# Designing a nanobody against a DUF4440 protein

A tryptophan in a loop of the target, a DUF4440 domain-containing protein from Streptosporangiales, meets both the framework and the binding loops (CDRs) of the starting nanobody. All structures and outcomes here are computed, not measured.

Target: MSVETELIELSERAWEANRHGDAEFYDRFLTEAPLSVSPWGIADDREAILKVFAANEHPYVRTEQSDHRVTMLGADGALHTSTVEIDVLMNGVDKQTMRVFATTVLVRRDGEWKAVLFQVTPAPAW

Starting binder: DVQLVESGGGLVQAGGSLRLSCAASGFTLSNFWMYWGRQAPGKGREWVSGISRKGSVAAYASSVKGRFTISRDNAKNTLYLQMNNLKPEDTALYYCAKGIGNLGLVDYWGQGTQVTVSS

The predicted pose of the binder on its target:
């Protein structure tokens, strides 16, 4: 399995974990000092980031990635980007589809890839 | 139409406290993550706090953790921010935002209420 294929599959598992509030996945996946970057700002508190993923009130019911790109940053660093379609339940019943551009910076430690930074940028609606 | 109206800002000395309110209309608050953000003069927007739909999870920026408490009263369609031990660096326009999930994505935010902390 190529590093590119491995990182794409890891990204798919990370979005699945996000949809299901799987905080144990993220506790293993994140480094000790991760950053979460969004249009709202930069979250830098690991405990706060994990608490947000642990919430079982998560509204995302589908995430679908496309346009994957992996760029190596030396042997033990990588940048992954993708376009993500997200279905969100509005008011508990009405589905709205939105699109974001997602970036993950990863480092490899002891044979495992871990996330240092996760960023989303909302795409315009059309 | 969706509206978010913040109130409770003002002038306060360092070490003081303020309680901000955010009155929501045009949507049911309990269906959405809600956020507080702030913007100091000459600076970009900064995330302050977020709270899940039922209030079971609250998260805070490291700069305000332990001093600020986010809460919601879904029956009154109102979001709150209790700010204690205020510091001059907390001076900013504070605004609430209607969230779309837990990634800090928002689809509406209010005009804000000014908080000024004097030394």
């Amino acid at each position: 399995m190529s590093v590119e294929t491995e990182l794409i599959e890891l990204s798919e598992r990370a979005w699945e974990a996000n949809r299901h509030g799987d905080a144990e996945f993220y506790d293993r996946f994140l480094t000790e000092a991760p950053l979460s970057v969004s249009p709202w700002g930069i979250a830098d508190d690991r405990e706060a980031i994990l608490k947000v993923f642990a919430a079982n009130e998560h509204p995302y019911v589908r995430t679908e990635q496309s346009d994957h790109r992996v760029t190596m940053l030396g042997a033990d660093g990588a940048l992954h980007t993708s376009t993500v379609e997200i279905d969100v339940l509005m008011n508990g019943v009405d589905k709205q589809t939105m699109r974001v551009f997602a970036t993950t910076v990863l480092v490899r430690r002891d044979g495992e890839w871990k996330a240092v930074l996760f960023q989303v940028t909302p795409a315009p609606a059309w | 139409d969706v509206q978010l109206v913040e109130s409770g800002g003002g002038l306060v000395q360092a070490g003081g406290s303020l309680r901000l309110s955010c009155a929501a209309s045009g949507f049911t608050l309990s269906n959405f993550w809600m956020y507080w953000g702030r913007q100091a003069p000459g600076k970009g927007r900064e995330w302050v706090s977020g709270i899940s739909r039922k209030g079971s999870v609250a998260a805070y920026a490291s700069s305000v953790k332990g001093r600020f408490t986010i809460s919601r009263d879904n029956a009154k369609n109102t979001l709150y921010l209790q700010m204690n031990n205020l510091k001059p660096e907390d001076t900013a326009l504070y605004y609430c935002a209607k969230g779309i999930g837990n990634l800090g994505l928002v689809d509406y935010w209010g005009q804000g209420t000014q908080v000024t902390v004097s030394s």

Each candidate mutates the current lead, initially the starting binder.

## V57Q, N102T, L105R

Problem: In CDR2, Val57 touches target Lys51 and Ala55. In CDR3, Asn102 hydrogen-bonds to target Val52, and Leu105 meets target Pro39, Met98, Val120 and Pro122. Is this candidate a predicted improvement or regression?

Solution: A regression. No reliable pose emerges to explain it.

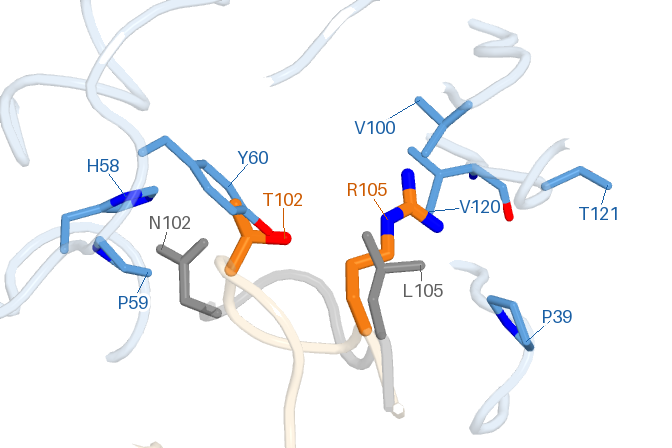
N102T and L105R overlaid on the earlier pose near target His58 and Val120, with old side chains gray, new ones orange and target residues blue. The close-ups each come from a single predicted structure, whose polar contacts are dashed; the description keeps to bonds found in a majority of the models.

## V57W

Problem: Binder Val57 rests against target Lys51 and Ala55. Is predicted binding worse or better with tryptophan?

Solution: Worse. The pose is uncertain, but the large ring may not fit beside the target helix.

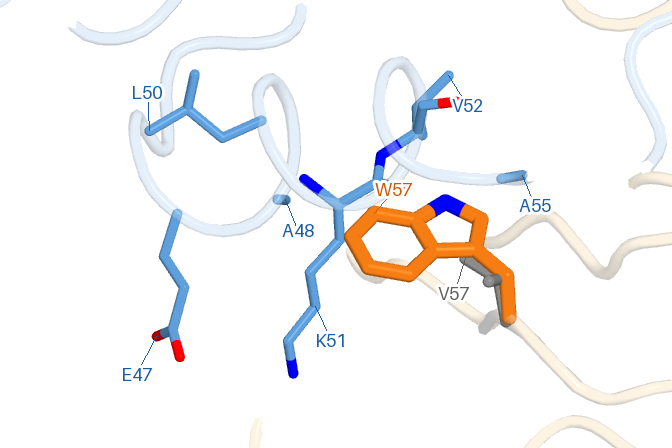
V57W overlaid on the earlier pose near target Lys51 and Ala55.

## S52N, G101I, D107S

Problem: CDR2's Ser52 hydrogen-bonds to target Glu57. In CDR3, Gly101 grazes target Pro59 and Tyr60, and Asp107 grazes target Met90. Could these mutations cost the binder some grip?

Solution: Yes, the predicted grip loosens. The new contacts and the cause remain unresolved.

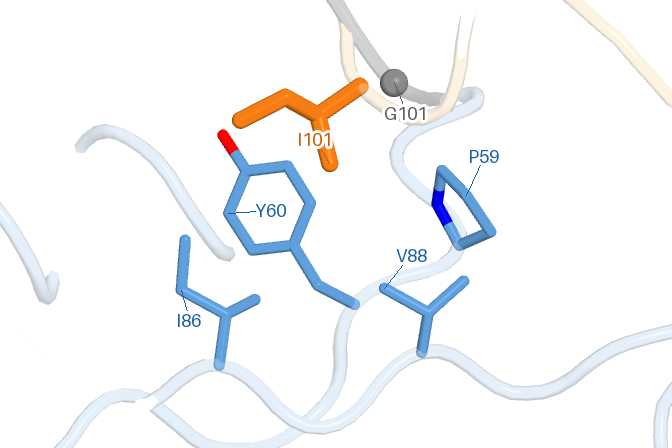
G101I near target Pro59 and Tyr60.

## A97F, I100M, L103W, L105Y

Problem: In CDR3, Ala97 touches target Trp40, Ile100 and Leu105 share target Met98, and Leu103 meets target Trp15, Tyr60 and Val120. Does modelled binding improve or regress?

Solution: It regresses. Three added aromatics might crowd the interface, though no dependable pose confirms this.

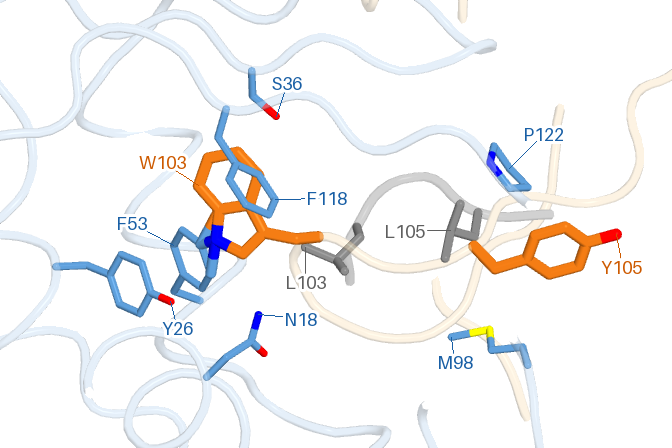
L103W and L105Y near target Phe53, Phe118 and Pro122.

## N102L

Problem: Binder Asn102 hydrogen-bonds to the target's Val52 backbone and touches its His58. Is predicted binding worse or better with leucine?

Solution: Worse. Its placement is unclear, but leucine's side chain cannot hydrogen-bond, suggesting that polarity matters here.

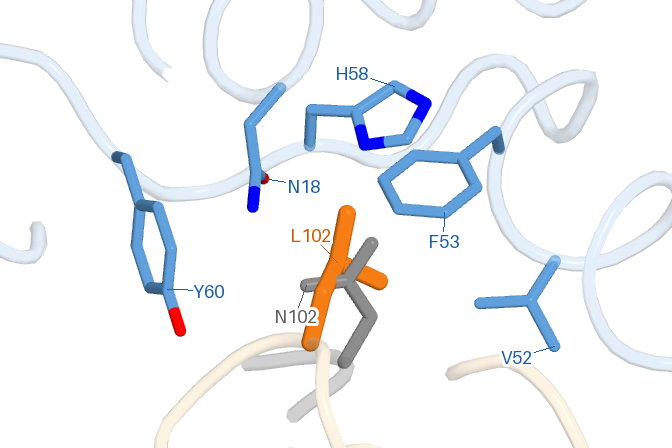
N102L near target Val52 and His58.

## S56M, K98V, V106Y

Problem: CDR2's Ser56 hydrogen-bonds to target Glu57. In CDR3, Lys98 brushes target Met90 and Val106 leans on target Trp40. Could these mutations weaken the hold?

Solution: Yes, the modelled hold weakens. Without a trustworthy pose, losing serine's hydroxyl is only one possible cause.

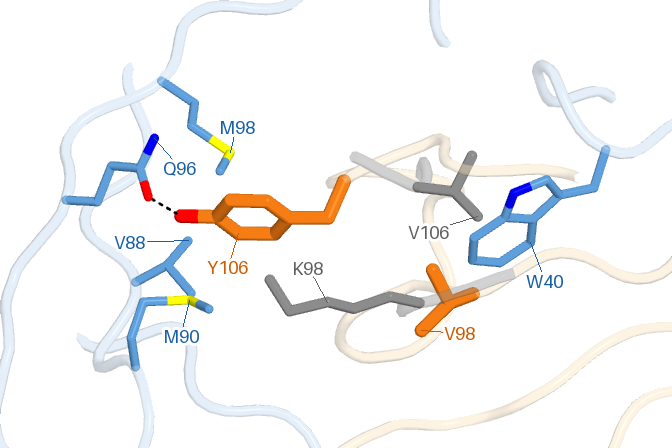
V106Y and K98V near target Trp40 and Met90.

## Y35L, K54Y, V57D, D107F

Problem: CDR1's Tyr35 touches target Trp40, and CDR2's Lys54 bonds through its backbone to target Glu57. Binder Val57 meets target Lys51, while binder Asp107 skims target Met90. Is an improvement or a regression expected?

Solution: A regression. The model cannot place this candidate confidently, and no mutation can be singled out.

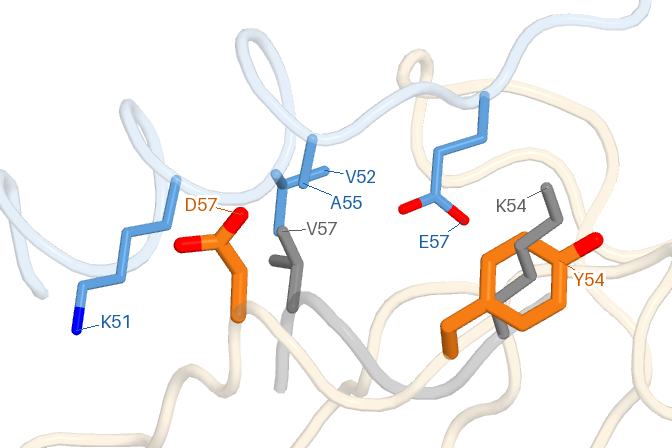
V57D and K54Y near target Lys51 and Glu57.

## S52W, G101N, N102D

Problem: Binder Ser52 and Asn102 hydrogen-bond to target Glu57 and Val52 respectively, and binder Gly101 grazes target Tyr60. Is computed binding worse or better with these mutations?

Solution: Worse. The geometry is uncertain, but aspartate cannot donate asparagine's hydrogen bond, which may contribute.

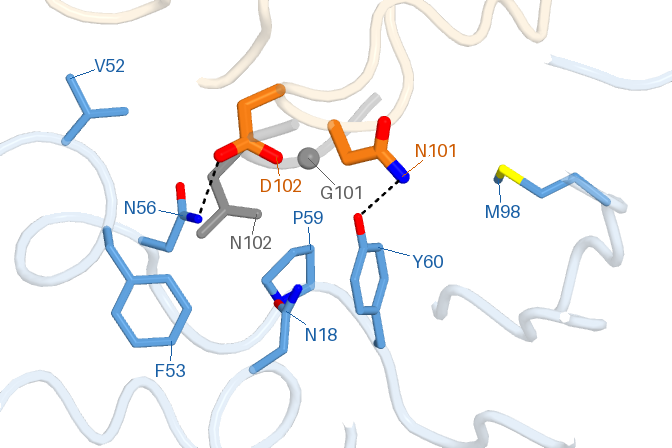
N102D and G101N near target Val52 and Pro59.

## Y35I, S56H, L105G

Problem: Binder Tyr35 touches target Trp40, binder Ser56 bonds to target Glu57, and binder Leu105 covers the nonpolar patch around target Pro122. Could this candidate lose grip?

Solution: Yes, the predicted grip slackens. Lost packing is plausible, although the pose stays unsettled.

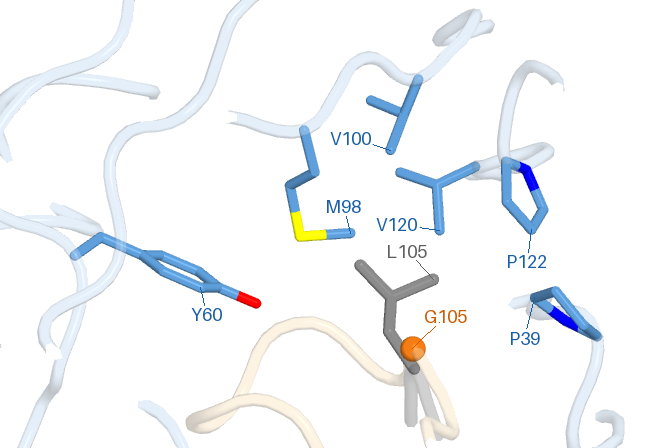
L105G overlaid on the earlier pose near target Met98, Val120 and Pro122.

## S56L, A59R, N102T, L105Y

Problem: CDR2's Ala59 brushes target Ala48 and Val52. Binder Ser56, Asn102 and Leu105 contact target Glu57, Val52 and Pro122 respectively. Is this a predicted improvement or regression?

Solution: Neither; it performs about on par, so the starting binder remains the current lead. The pose shifts: binder Arg59 reaches target Trp40, while binder Thr102 and Tyr105 hydrogen-bond to the target's His58 and Val120 backbone respectively. These gains may offset losses such as serine's bond to target Glu57.

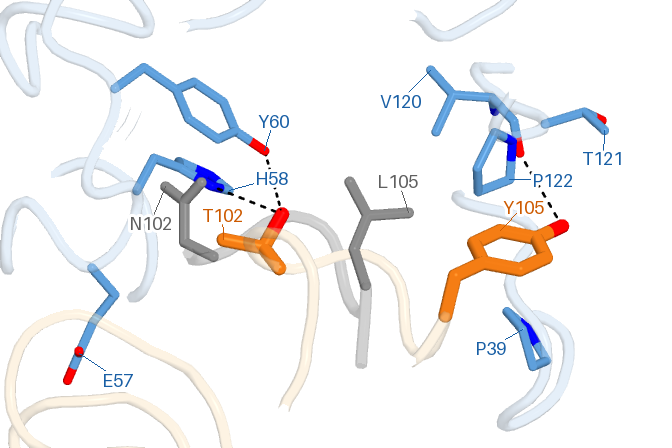
N102T and L105Y near target His58, Val120 and Pro122.

## F32M, Y35F, R53T, V106G

Problem: CDR1's Phe32 touches target Met90, CDR2's Arg53 hydrogen-bonds with target Glu57, and binder Tyr35 and Val106 lie against target Trp40. Is predicted binding worse or better with these mutations?

Solution: Better, and all four carry forward. Binder Phe35 keeps the contact with target Trp40, suggesting the hydroxyl is dispensable. Binder Thr53 retains a backbone bond, while Met32 and Gly106 make little contact. Smaller side chains may let the binder settle, as its Trp33 and Asn102 gain hydrogen bonds to the target backbone at Glu57 and Phe53.

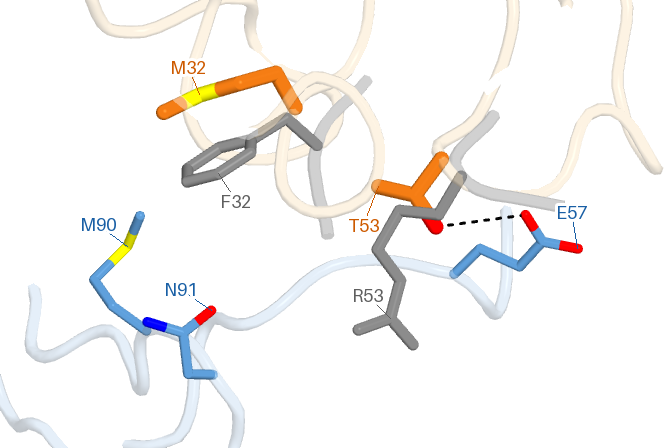
R53T and F32M near target Glu57 and Met90.

## M32F, T53P, L103G

Problem: Binder Met32 grazes target Met90, binder Thr53 bonds to target Glu57, and binder Leu103 nestles against target Trp15, Phe53 and Tyr60. Could these mutations cost some grip?

Solution: No, the predicted grip tightens, making this the current lead. Binder Phe32 regains packing with target Met90, and binder Pro53 rests on target Glu57. Together they may outweigh the aromatic contacts that binder Gly103 largely gives up.

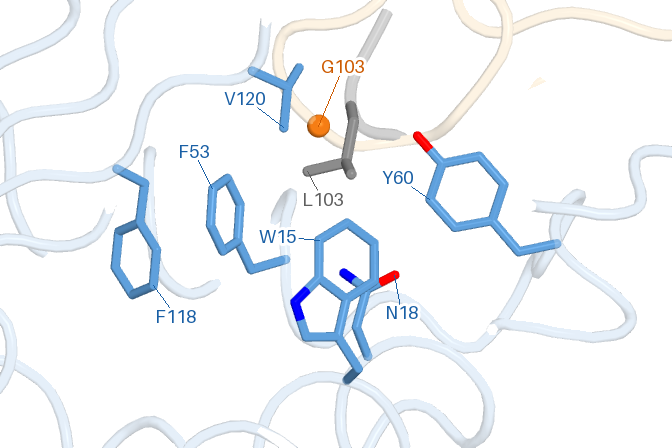
L103G near target Trp15, Phe53 and Tyr60.

## N31F, P53R, S56D, G103L

Problem: CDR1's Asn31 hydrogen-bonds to the target's Asn91 backbone. Binder Pro53 and Ser56 engage target Glu57, and binder Gly103 skims target Phe53 and Tyr60. Does modelled binding improve or regress?

Solution: It regresses sharply. Binder Leu103 fills the aromatic pocket and binder Arg53 forms a salt bridge with target Glu57. However, binder Asp56 puts a negative charge beside that glutamate, which loses contacts with binder Ser52 and Lys54. Repulsion is a likely contributor, though it is not tested alone.

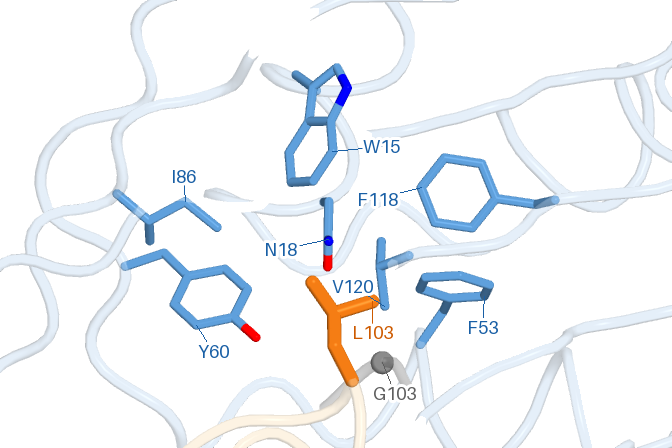
G103L near target Trp15, Phe53 and Phe118.

## K98I, G103T, G104V, L105I

Problem: In CDR3, Lys98 and Gly104 brush target Trp40, Gly103 skims target Tyr60, and Leu105 meets target Met98, Val100, Val120 and Pro122. Is predicted binding worse or better with these mutations?

Solution: Far worse. Binder Thr103 hydrogen-bonds to target Tyr60 and binder Val104 presses on the target's Trp40 loop, but binder Ile105 keeps only target Met98. Crowding at that loop and lost nonpolar packing may both contribute.

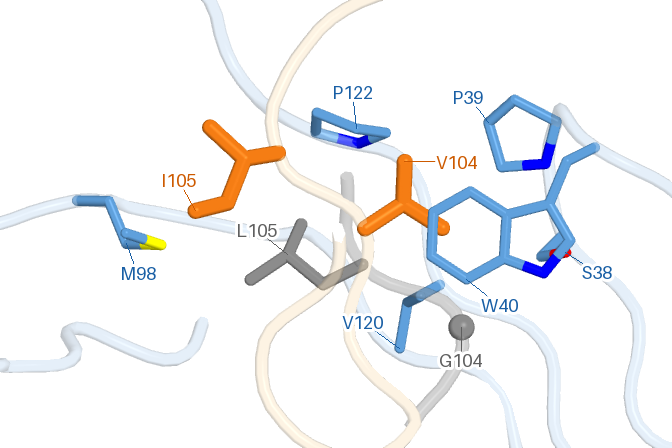
L105I and G104V near target Trp40, Met98 and Pro122, with the old binder overlaid on the new pose.

## G103V

Problem: Binder Gly103 scarcely reaches target Phe53 and Tyr60. Could valine loosen the grip?

Solution: No, the predicted grip tightens, and the mutation is kept. Valine contacts target Trp15, Phe53, Tyr60, Phe118 and Val120, while binder Ser56 and Ile100 gain backbone hydrogen bonds. Filling this hydrophobic pocket probably explains the gain.

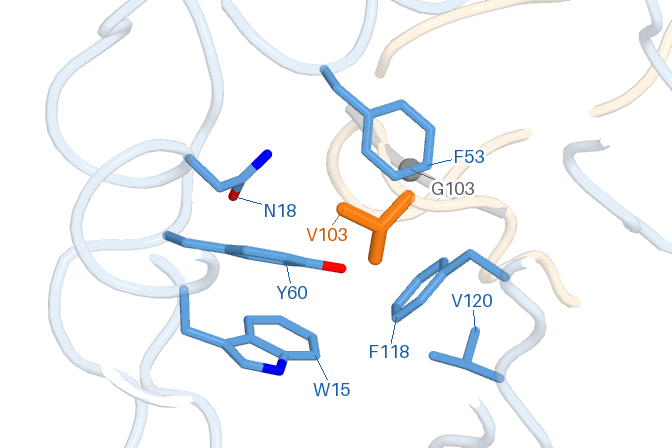
G103V near target Trp15, Phe53, Tyr60 and Phe118.

## What this target wants

The best design carries Y35F, R53P, L103V and V106G. It has a confidently modelled interface and is predicted to bind far better than the starting binder.

Final binder: DVQLVESGGGLVQAGGSLRLSCAASGFTLSNFWMFWGRQAPGKGREWVSGISPKGSVAAYASSVKGRFTISRDNAKNTLYLQMNNLKPEDTALYYCAKGIGNVGLGDYWGQGTQVTVSS

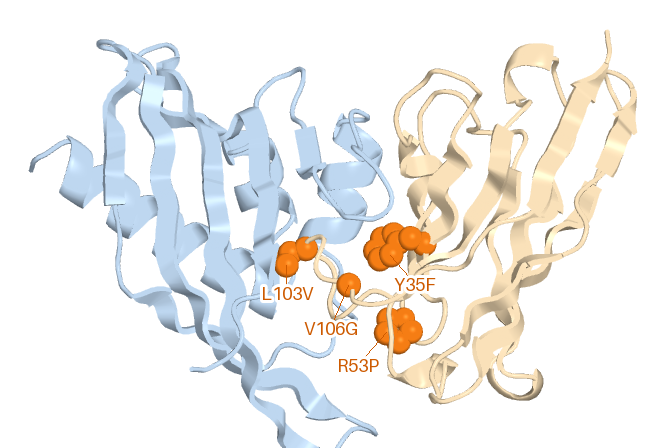
The final complex, with the target pale blue, the binder pale orange and side chains that differ from the start as orange spheres.

The predictions favor a compact hydrophobic side chain at binder position 103, in the target's aromatic pocket. Valine beats glycine there, but is never compared with leucine in isolation. They also favor binder aromatics (Phe35, Trp47, Tyr95) around target Trp40, and nonpolar packing from binder Phe32, Ile100 and Leu105. The preferred polar anchors are binder Ser52 and Ser56 at target Glu57, and binder Asn102 against the target backbone.

On the binder, the predictions argue against tryptophan at 57 and leucine at 102, each tested alone. Combined mutations suggest, less firmly, avoiding negative charge at 56 and added bulk at 104 or 106.